Refining a nanobody against a secreted Micromonosporaceae protein

The surface this nanobody covers is a set of strands rich in aromatic side chains, bordered by an acidic loop and an arginine-bearing stretch near the N-terminus. The target is a secreted protein from Micromonosporaceae, possibly just one domain of it. Structures and binding changes alike come from computer prediction, not laboratory measurement.

Target sequence: MSGMRRLAYAAATTLLALGGTAIATTPAQAAPPGCWYGDGHYQQAGGFITGYRYWFCEDGNDIPLSVSVQRYLSPGVYETVASGSGEATYYCGGTAYNVYRTTGTSDFAILCS

Starting nanobody: QVQLAETGGGLVQPGGARTLSCAASESIKKFFALGWYRQAPGKPRELVAEITKKGTERYGDSLKGRFTISRDNAANTVNLQMNNLAPEDTALYYCNAERLLRGEWYDYWGQGTQVTVSS

The two are predicted to dock like this:
């Protein structure tokens, strides 16, 4: 059995909002022809965290989207530790346990400080 | 159908070096991630190295510094330089490529090339 591929995640869309507004998890602009939205993260404990966010295109000419890596500080409070276009990488300064998220993704824990 | 072909395997002495190469049947710019995995008999397949479209590299535990991944867009290959090889590096090494196409993630695998490190 092949290992689970974290790159296969797609963003969930929740259309229910109090007061009748929809909450979108994809970019506001329409998808370019032949392209599909994707985001996610990959990482190495004690090494780095990378967030990625693109319109992925059939011809390979992917269109980068802004993306950040954020460190959890306290409930409702994050700090941006890296940002970029298409990919953003934060290089760990140490191995203390922390919680992070990347644009479009849920929180995850890792040995990276 | 995407095809990946590995070359460069063979027998090598402990402490030796080897470069593996993977050629793709389509332009490698089409893949978000390209990499190498390995499987020794009786063990699960494990990550060796992976490189993203922007060049971010990820290595399996304890392999960084000995192994280096690179992509060569002109040659349309992804390469693995392996240094200071030891018997525990003996395995079948597979090339892997990943892309998002039509809203779904796809993963492609080569047939593998054997690396054998023996005294």
């Amino acid at each position: 059995m092949s290992g689970m591929r974290r790159l296969a995640y797609a963003a969930a869309t929740t259309l229910l909002a109090l007061g009748g507004t929809a909450i979108a998890t994809t970019p506001a602009q329409a998808a370019p022809p032949g392209c599909w939205y994707g985001d996610g993260h990959y990482q190495q404990a004690g090494g780095f965290i990378t967030g990625y966010r693109y319109w992925f295109c059939e011809d390979g000419n992917d269109i980068p989207l802004s993306v950040s890596v954020q460190r959890y500080l306290s409930p409702g409070v994050y700090e941006t530790v890296a940002s970029g276009s298409g990919e953003a990488t934060y290089y760990c300064g140490g191995t203390a346990y922390n919680v992070y998220r990347t644009t479009g993704t849920s929180d995850f824990a890792i040995l990276c400080s | 159908q995407v095809q990946l072909a590995e070359t460069g395997g063979g027998l090598v002495q402990p402490g030796g070096a080897r470069t593996l190469s993977c050629a793709a049947s389509e332009s490698i710019k089409k893949f978000f991630a390209l990499g190498w995995y390995r499987q020794a008999p009786g063990k699960p397949r494990e990550l060796v190295a992976e490189i993203t479209k922007k060049g971010t590299e990820r290595y399996g535990d304890s392999l960084k510094g000995r192994f280096t991944i690179s992509r060569d867009n002109a040659a349309n290959t992804v390469n693995l330089q392996m240094n200071n090889l030891a018997p525990e590096d003996t395995a079948l090494y597979y090339c892997n490529a990943e892309r998002l196409l039509r809203g779904e993630w796809y993963d492609y695998w080569g047939q593998g090339t054997q690396v054998t490190v023996s005294s």

Numbering runs sequentially along each chain, not by an antibody scheme. Each step changes the binder and is compared with the baseline, the best design so far.

1. What happens with methionine in place of Arg58, a CDR2 residue resting against the target's Tyr42 and Phe48? Predicted affinity holds steady, and the baseline stays. The binder shifts, but methionine reaches both rings, suggesting that this packing needs no charge.

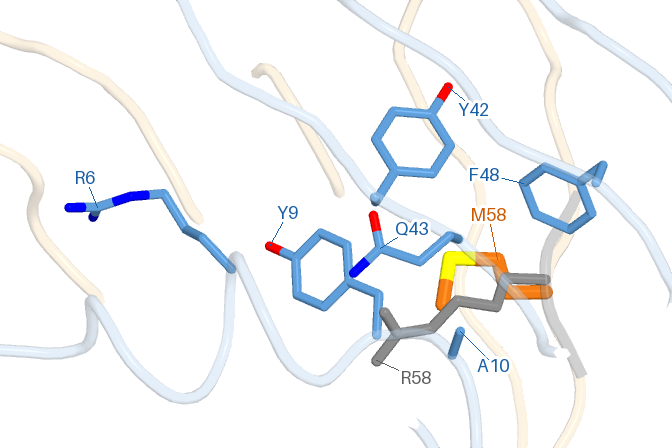
Methionine in place of Arg58 near target Tyr42 and Phe48, with the old side chain gray, the new one orange and target residues blue. In every panel, a dashed line is a polar contact in that particular model; the discussion ignores those that don't recur across predictions.

2. Leu100 in CDR3 lies against the target's Trp36 and Phe56, so how does tryptophan fare in its place? No real change in affinity is expected. The ring adds contacts with target Tyr37 and Gly38, including a hydrogen bond to the Tyr37 backbone, but packing lost elsewhere may offset them.

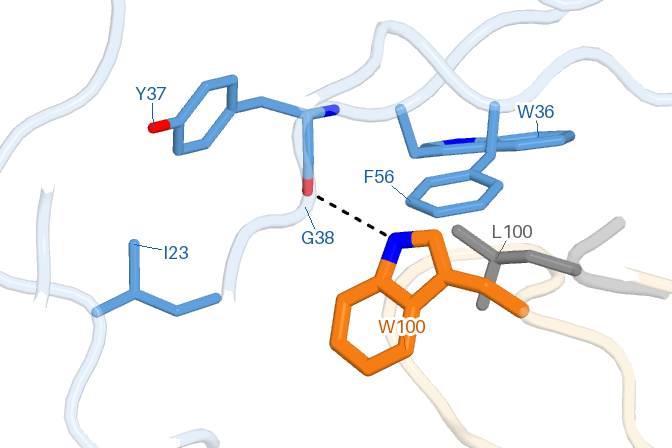
Tryptophan in place of Leu100, with target Trp36, Tyr37, Gly38 and Phe56.

3. Lys29 in CDR1 hydrogen-bonds to target Asn61, and Asp107 in CDR3 forms a salt bridge with target Arg5. What about arginine in place of Lys29 and alanine in place of Asp107? Predicted affinity stays level. Both new residues merely graze the target, so neither original bond seems essential.

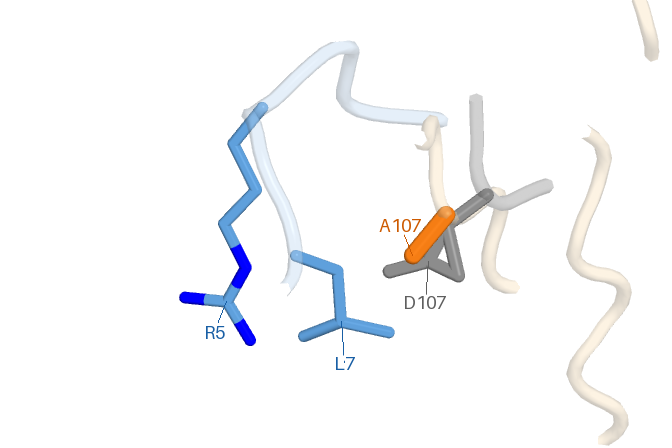
Alanine in place of Asp107, with target Arg5 and Leu7.

4. Lys54 in CDR2 hydrogen-bonds to the target's Ser85 backbone and Glu87. What follows from glutamine in place of Lys54, with methionine in place of Asp107, the partner of target Arg5? The pair is expected to enhance affinity and becomes the baseline. Glutamine keeps those bonds and adds one to target Tyr54, while methionine settles against target Arg6. Either could be responsible.

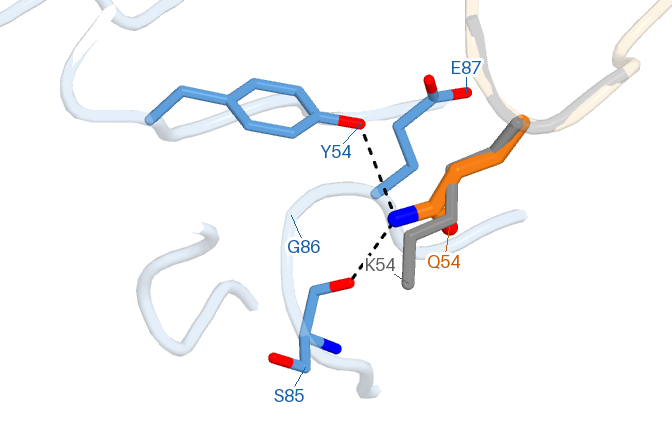
Glutamine in place of Lys54, with target Tyr54, Ser85 and Glu87.

5. Arg58 now touches the target's Tyr42, Gln44 and Phe48; what does lysine do in its place? Predicted affinity rises, and lysine is carried forward. It preserves the packing and hydrogen-bonds to the backbone of target Gln43. The slimmer tip may simply fit this spot better.

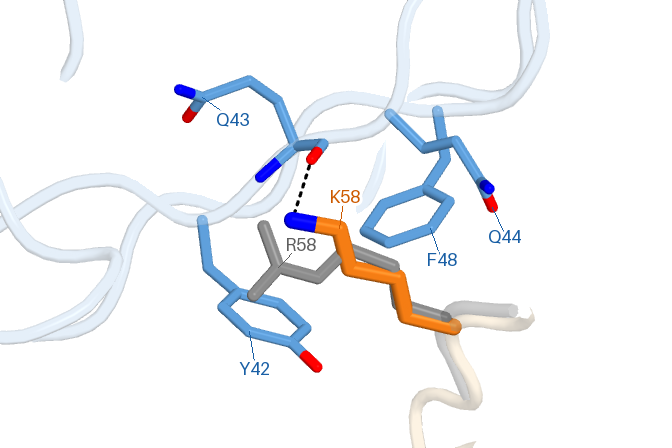
Lysine in place of Arg58, with target Tyr42, Gln43, Gln44 and Phe48.

6. Phe32 in CDR1 nestles among the target's Tyr52, Tyr54, Phe56 and Glu87, while Gly103 in CDR3 only brushes target Trp36. How do tryptophan in place of Phe32 and leucine in place of Gly103 fare? They are expected to hurt badly. No reliable bound arrangement emerges, leaving no contacts to interpret. Crowding by tryptophan or lost loop flexibility could be the cause.

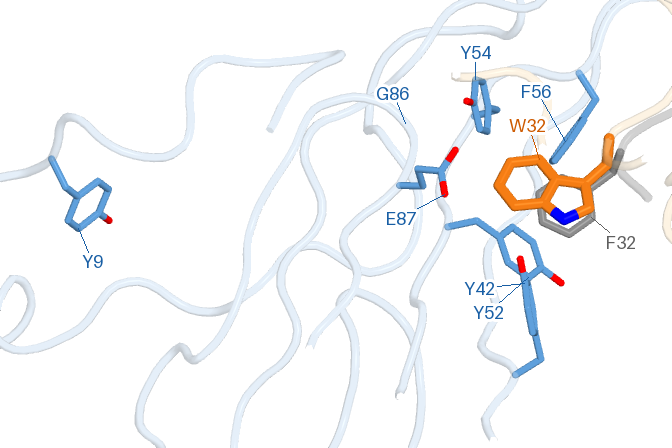
Tryptophan in place of Phe32, with target Tyr52, Tyr54, Phe56 and Glu87.

7. Ala33 in CDR1 makes no lasting contact with the target. What comes of leucine in its place? This change is expected to help, and it joins the baseline. Leucine reaches target Tyr42, probably covering ring surface that alanine is too short to touch.

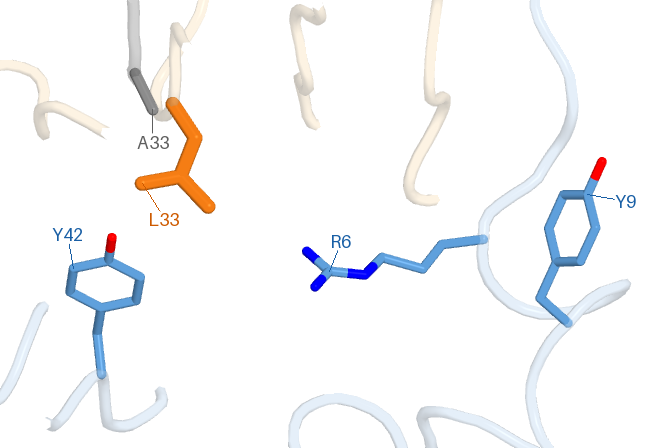
Leucine in place of Ala33, with target Arg6, Tyr9 and Tyr42.

8. What about tyrosine in place of Phe32, within the target's aromatic cluster, plus histidine in place of Lys58, which spans target Tyr42 to Gln44 and Phe48? Predicted affinity falls. Tyrosine hydrogen-bonds to target Glu87 and histidine to Tyr42, but position 58 lets go of target Gln43 and Gln44, and the binder's Leu33 and Glu50 leave Tyr42. These losses may outweigh the new bonds, though neither change can be blamed alone.

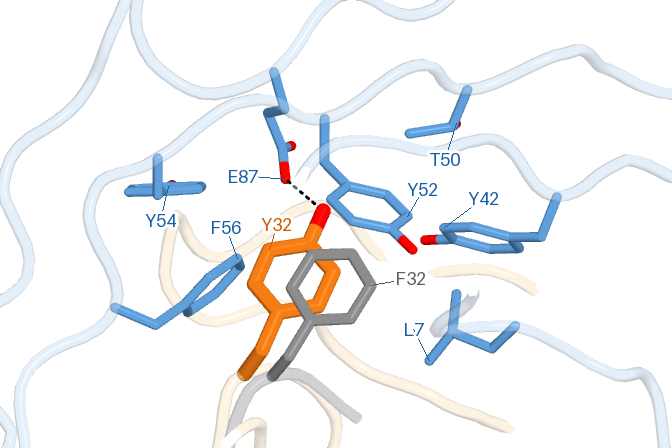
Tyrosine in place of Phe32, with target Leu7, Tyr52, Tyr54, Phe56 and Glu87.

9. Lys53 in CDR2 leans on target Tyr54, pairs with Asp62 and hydrogen-bonds to the Gly60 backbone. How does arginine compare in its place? It is expected to reduce affinity. The salt bridge survives, but the Gly60 bond and some packing elsewhere disappear, suggesting that the shape of the charged tip matters.

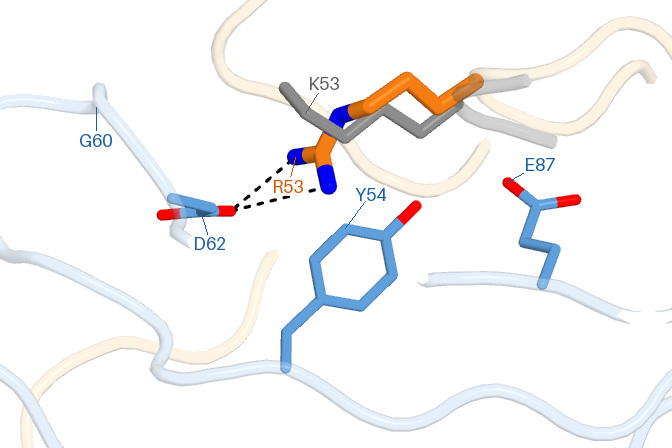
Arginine in place of Lys53, with target Tyr54, Gly60 and Asp62.

10. Glu98 in CDR3 now forms a salt bridge with target Arg6, so what happens with serine in its place? Predicted affinity hardly moves, and the baseline stands. Serine makes no stable contact, which implies that the bridge contributes little.

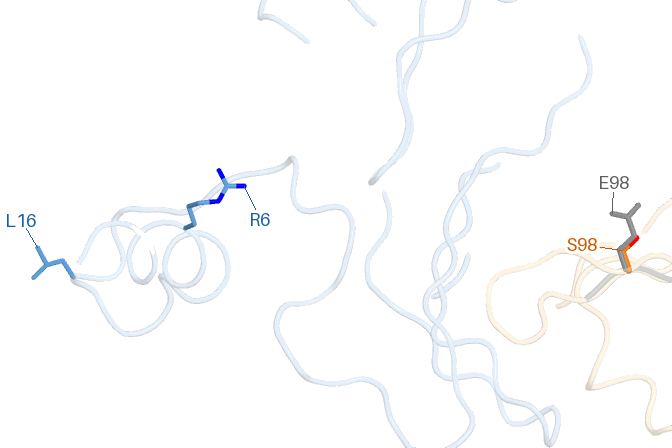
Serine in place of Glu98, with target Arg6 and Leu16.

11. What results from arginine in place of Lys58, bonded to the target's Gln43 backbone, and phenylalanine in place of Gly103, at the fringe of target Trp36? The pair is expected neither to help nor to hurt. Arginine retains the packing without that bond, and phenylalanine finds no steady partner. New contacts from the binder's Leu100 and Trp105 might compensate.

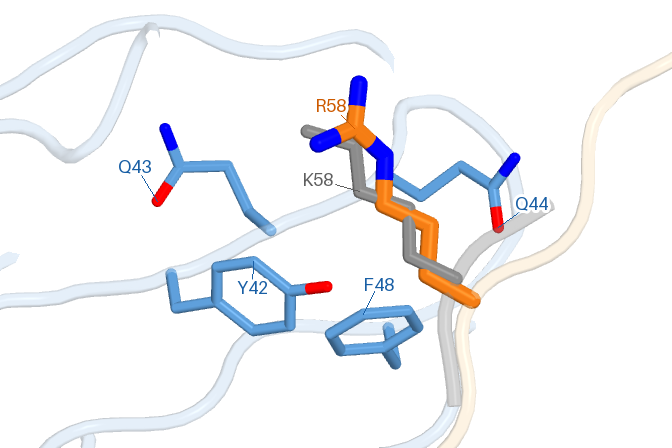
Arginine in place of Lys58, with target Tyr42, Gln43, Gln44 and Phe48.

12. Glu57 in CDR2 scarcely reaches target Phe48. What does asparagine do in its place? Predicted affinity is essentially unchanged. Asparagine is just as distant, so the charge here probably matters little.

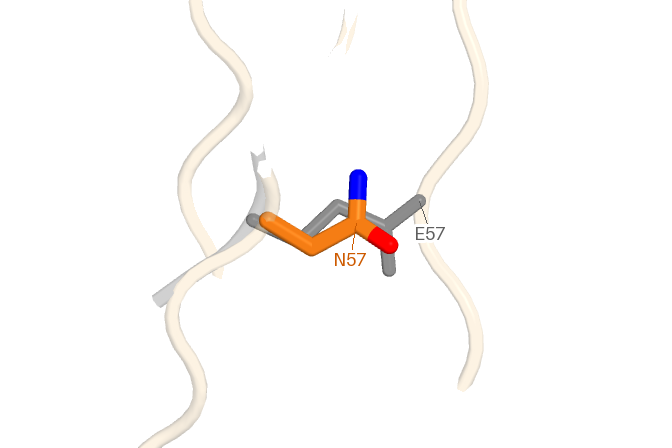
Asparagine in place of Glu57, with no target residue near enough to draw.

13. How does leucine fare in place of Phe32, against the target's Tyr52, Tyr54, Phe56 and Glu87? Predicted affinity falls sharply. Leucine still touches the three rings but loses Glu87, and the binder shifts, pulling its Glu50 and Thr52 off target Tyr42. A flat phenyl ring seems to seat the binder in a way that leucine cannot.

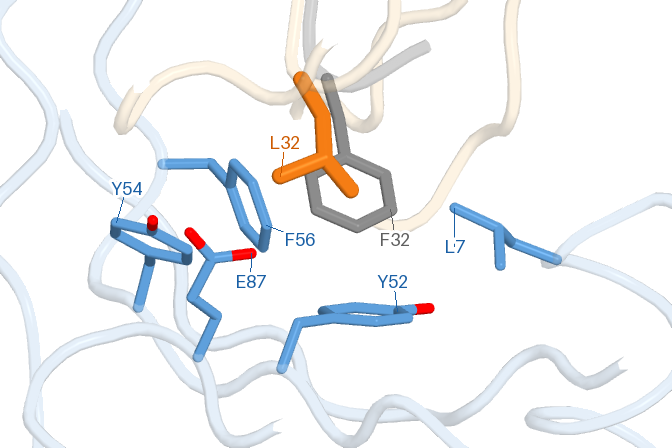
Leucine in place of Phe32, with target Tyr52, Tyr54, Phe56 and Glu87.

14. Gln54 hydrogen-bonds to the target's Tyr54, Ser85 and Glu87, and Lys58 to its Gln43. What about isoleucine in place of Gln54 with arginine in place of Lys58? A large drop in affinity is expected. Arginine keeps lysine's contacts, whereas isoleucine only rests on Glu87, with every hydrogen bond gone. That makes position 54 the likelier cause, though it is not changed alone.

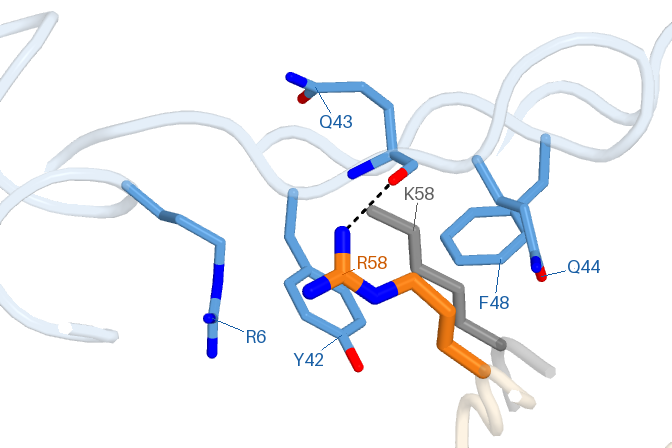
Arginine in place of Lys58, with target Arg6, Tyr42, Gln43, Gln44 and Phe48.

15. What follows from isoleucine in place of Lys58, which lies along target Tyr42 to Gln44 and Phe48, and tryptophan in place of Tyr106, a CDR3 residue skimming target Gly3 and Arg5? Together they are expected to hurt. Tryptophan meets target Gly3 and Met4, but isoleucine misses Gln43 and Gln44, and the binder's Glu50 again leaves Tyr42. The resemblance to step 8 points to position 58 without proving it.

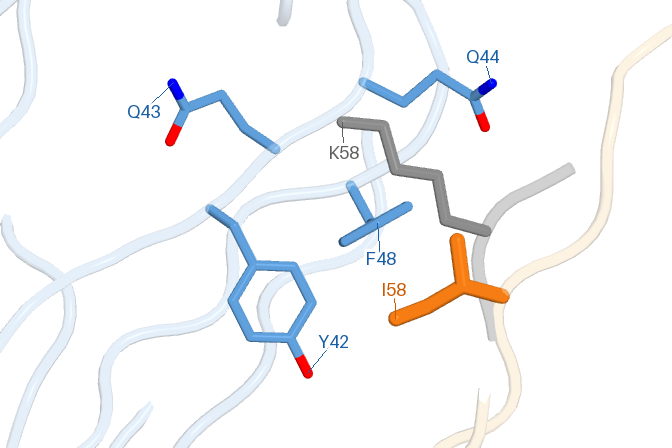
Isoleucine in place of Lys58, with target Tyr42, Gln43, Gln44 and Phe48.

16. How about tyrosine in place of Leu100, against the target's Trp36 and Phe56? Predicted affinity is much the same, so leucine remains. Like tryptophan, tyrosine reaches target Gly38 and the Tyr37 backbone. This site apparently accepts bulk without rewarding it.

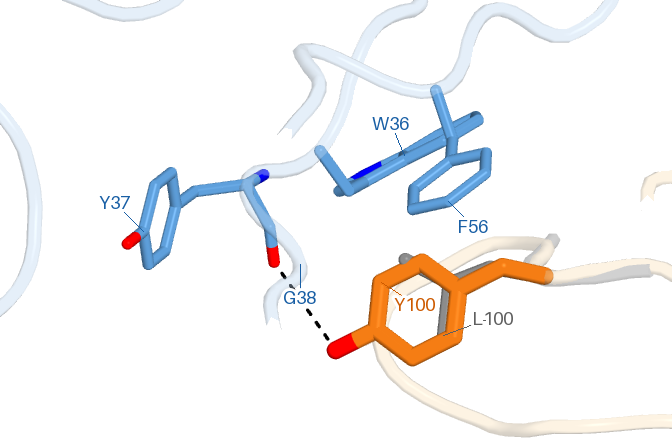
Tyrosine in place of Leu100, with target Trp36, Tyr37, Gly38 and Phe56.

17. What does valine do in place of Tyr106, which only grazes target Gly3 and Arg5? It is expected to make no real difference, and the baseline stays. Valine has no consistent target contact, suggesting that the ring adds little.

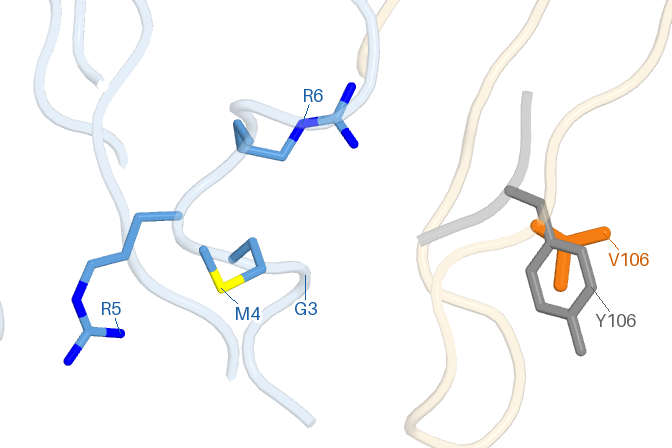
Valine in place of Tyr106, with target Gly3, Met4, Arg5 and Arg6.

The best design is the baseline from step 7, carrying Leu33, Gln54, Lys58 and Met107. Its modelled interface is confident, and its predicted affinity is far above that of the start.

Final nanobody: QVQLAETGGGLVQPGGARTLSCAASESIKKFFLLGWYRQAPGKPRELVAEITKQGTEKYGDSLKGRFTISRDNAANTVNLQMNNLAPEDTALYYCNAERLLRGEWYMYWGQGTQVTVSS

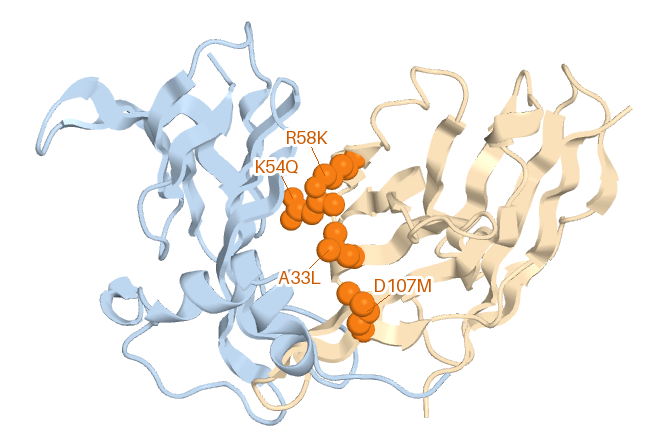
The final complex, with the target pale blue, the binder pale orange and side chains that differ from the start as orange spheres.

For this target, the predictions favor an interface built on CDR1 and CDR2. They favor phenylalanine at binder position 32 against the target's Tyr52, Tyr54 and Phe56, and leucine at 33 against its Tyr42. Lysine suits position 53, beside the acidic loop, and position 58, where it packs on rings while reaching target Gln43 and Gln44. Position 54 appears to need a polar side chain such as glutamine, although that evidence comes from paired changes.

The predictions argue against leucine at 32 and arginine at 53. Less certainly, they disfavor larger rings at 32, isoleucine at 54, and histidine or isoleucine at 58. Bigger side chains at 100 bring no predicted gain, while positions 57, 98 and 106 tolerate the single changes tried.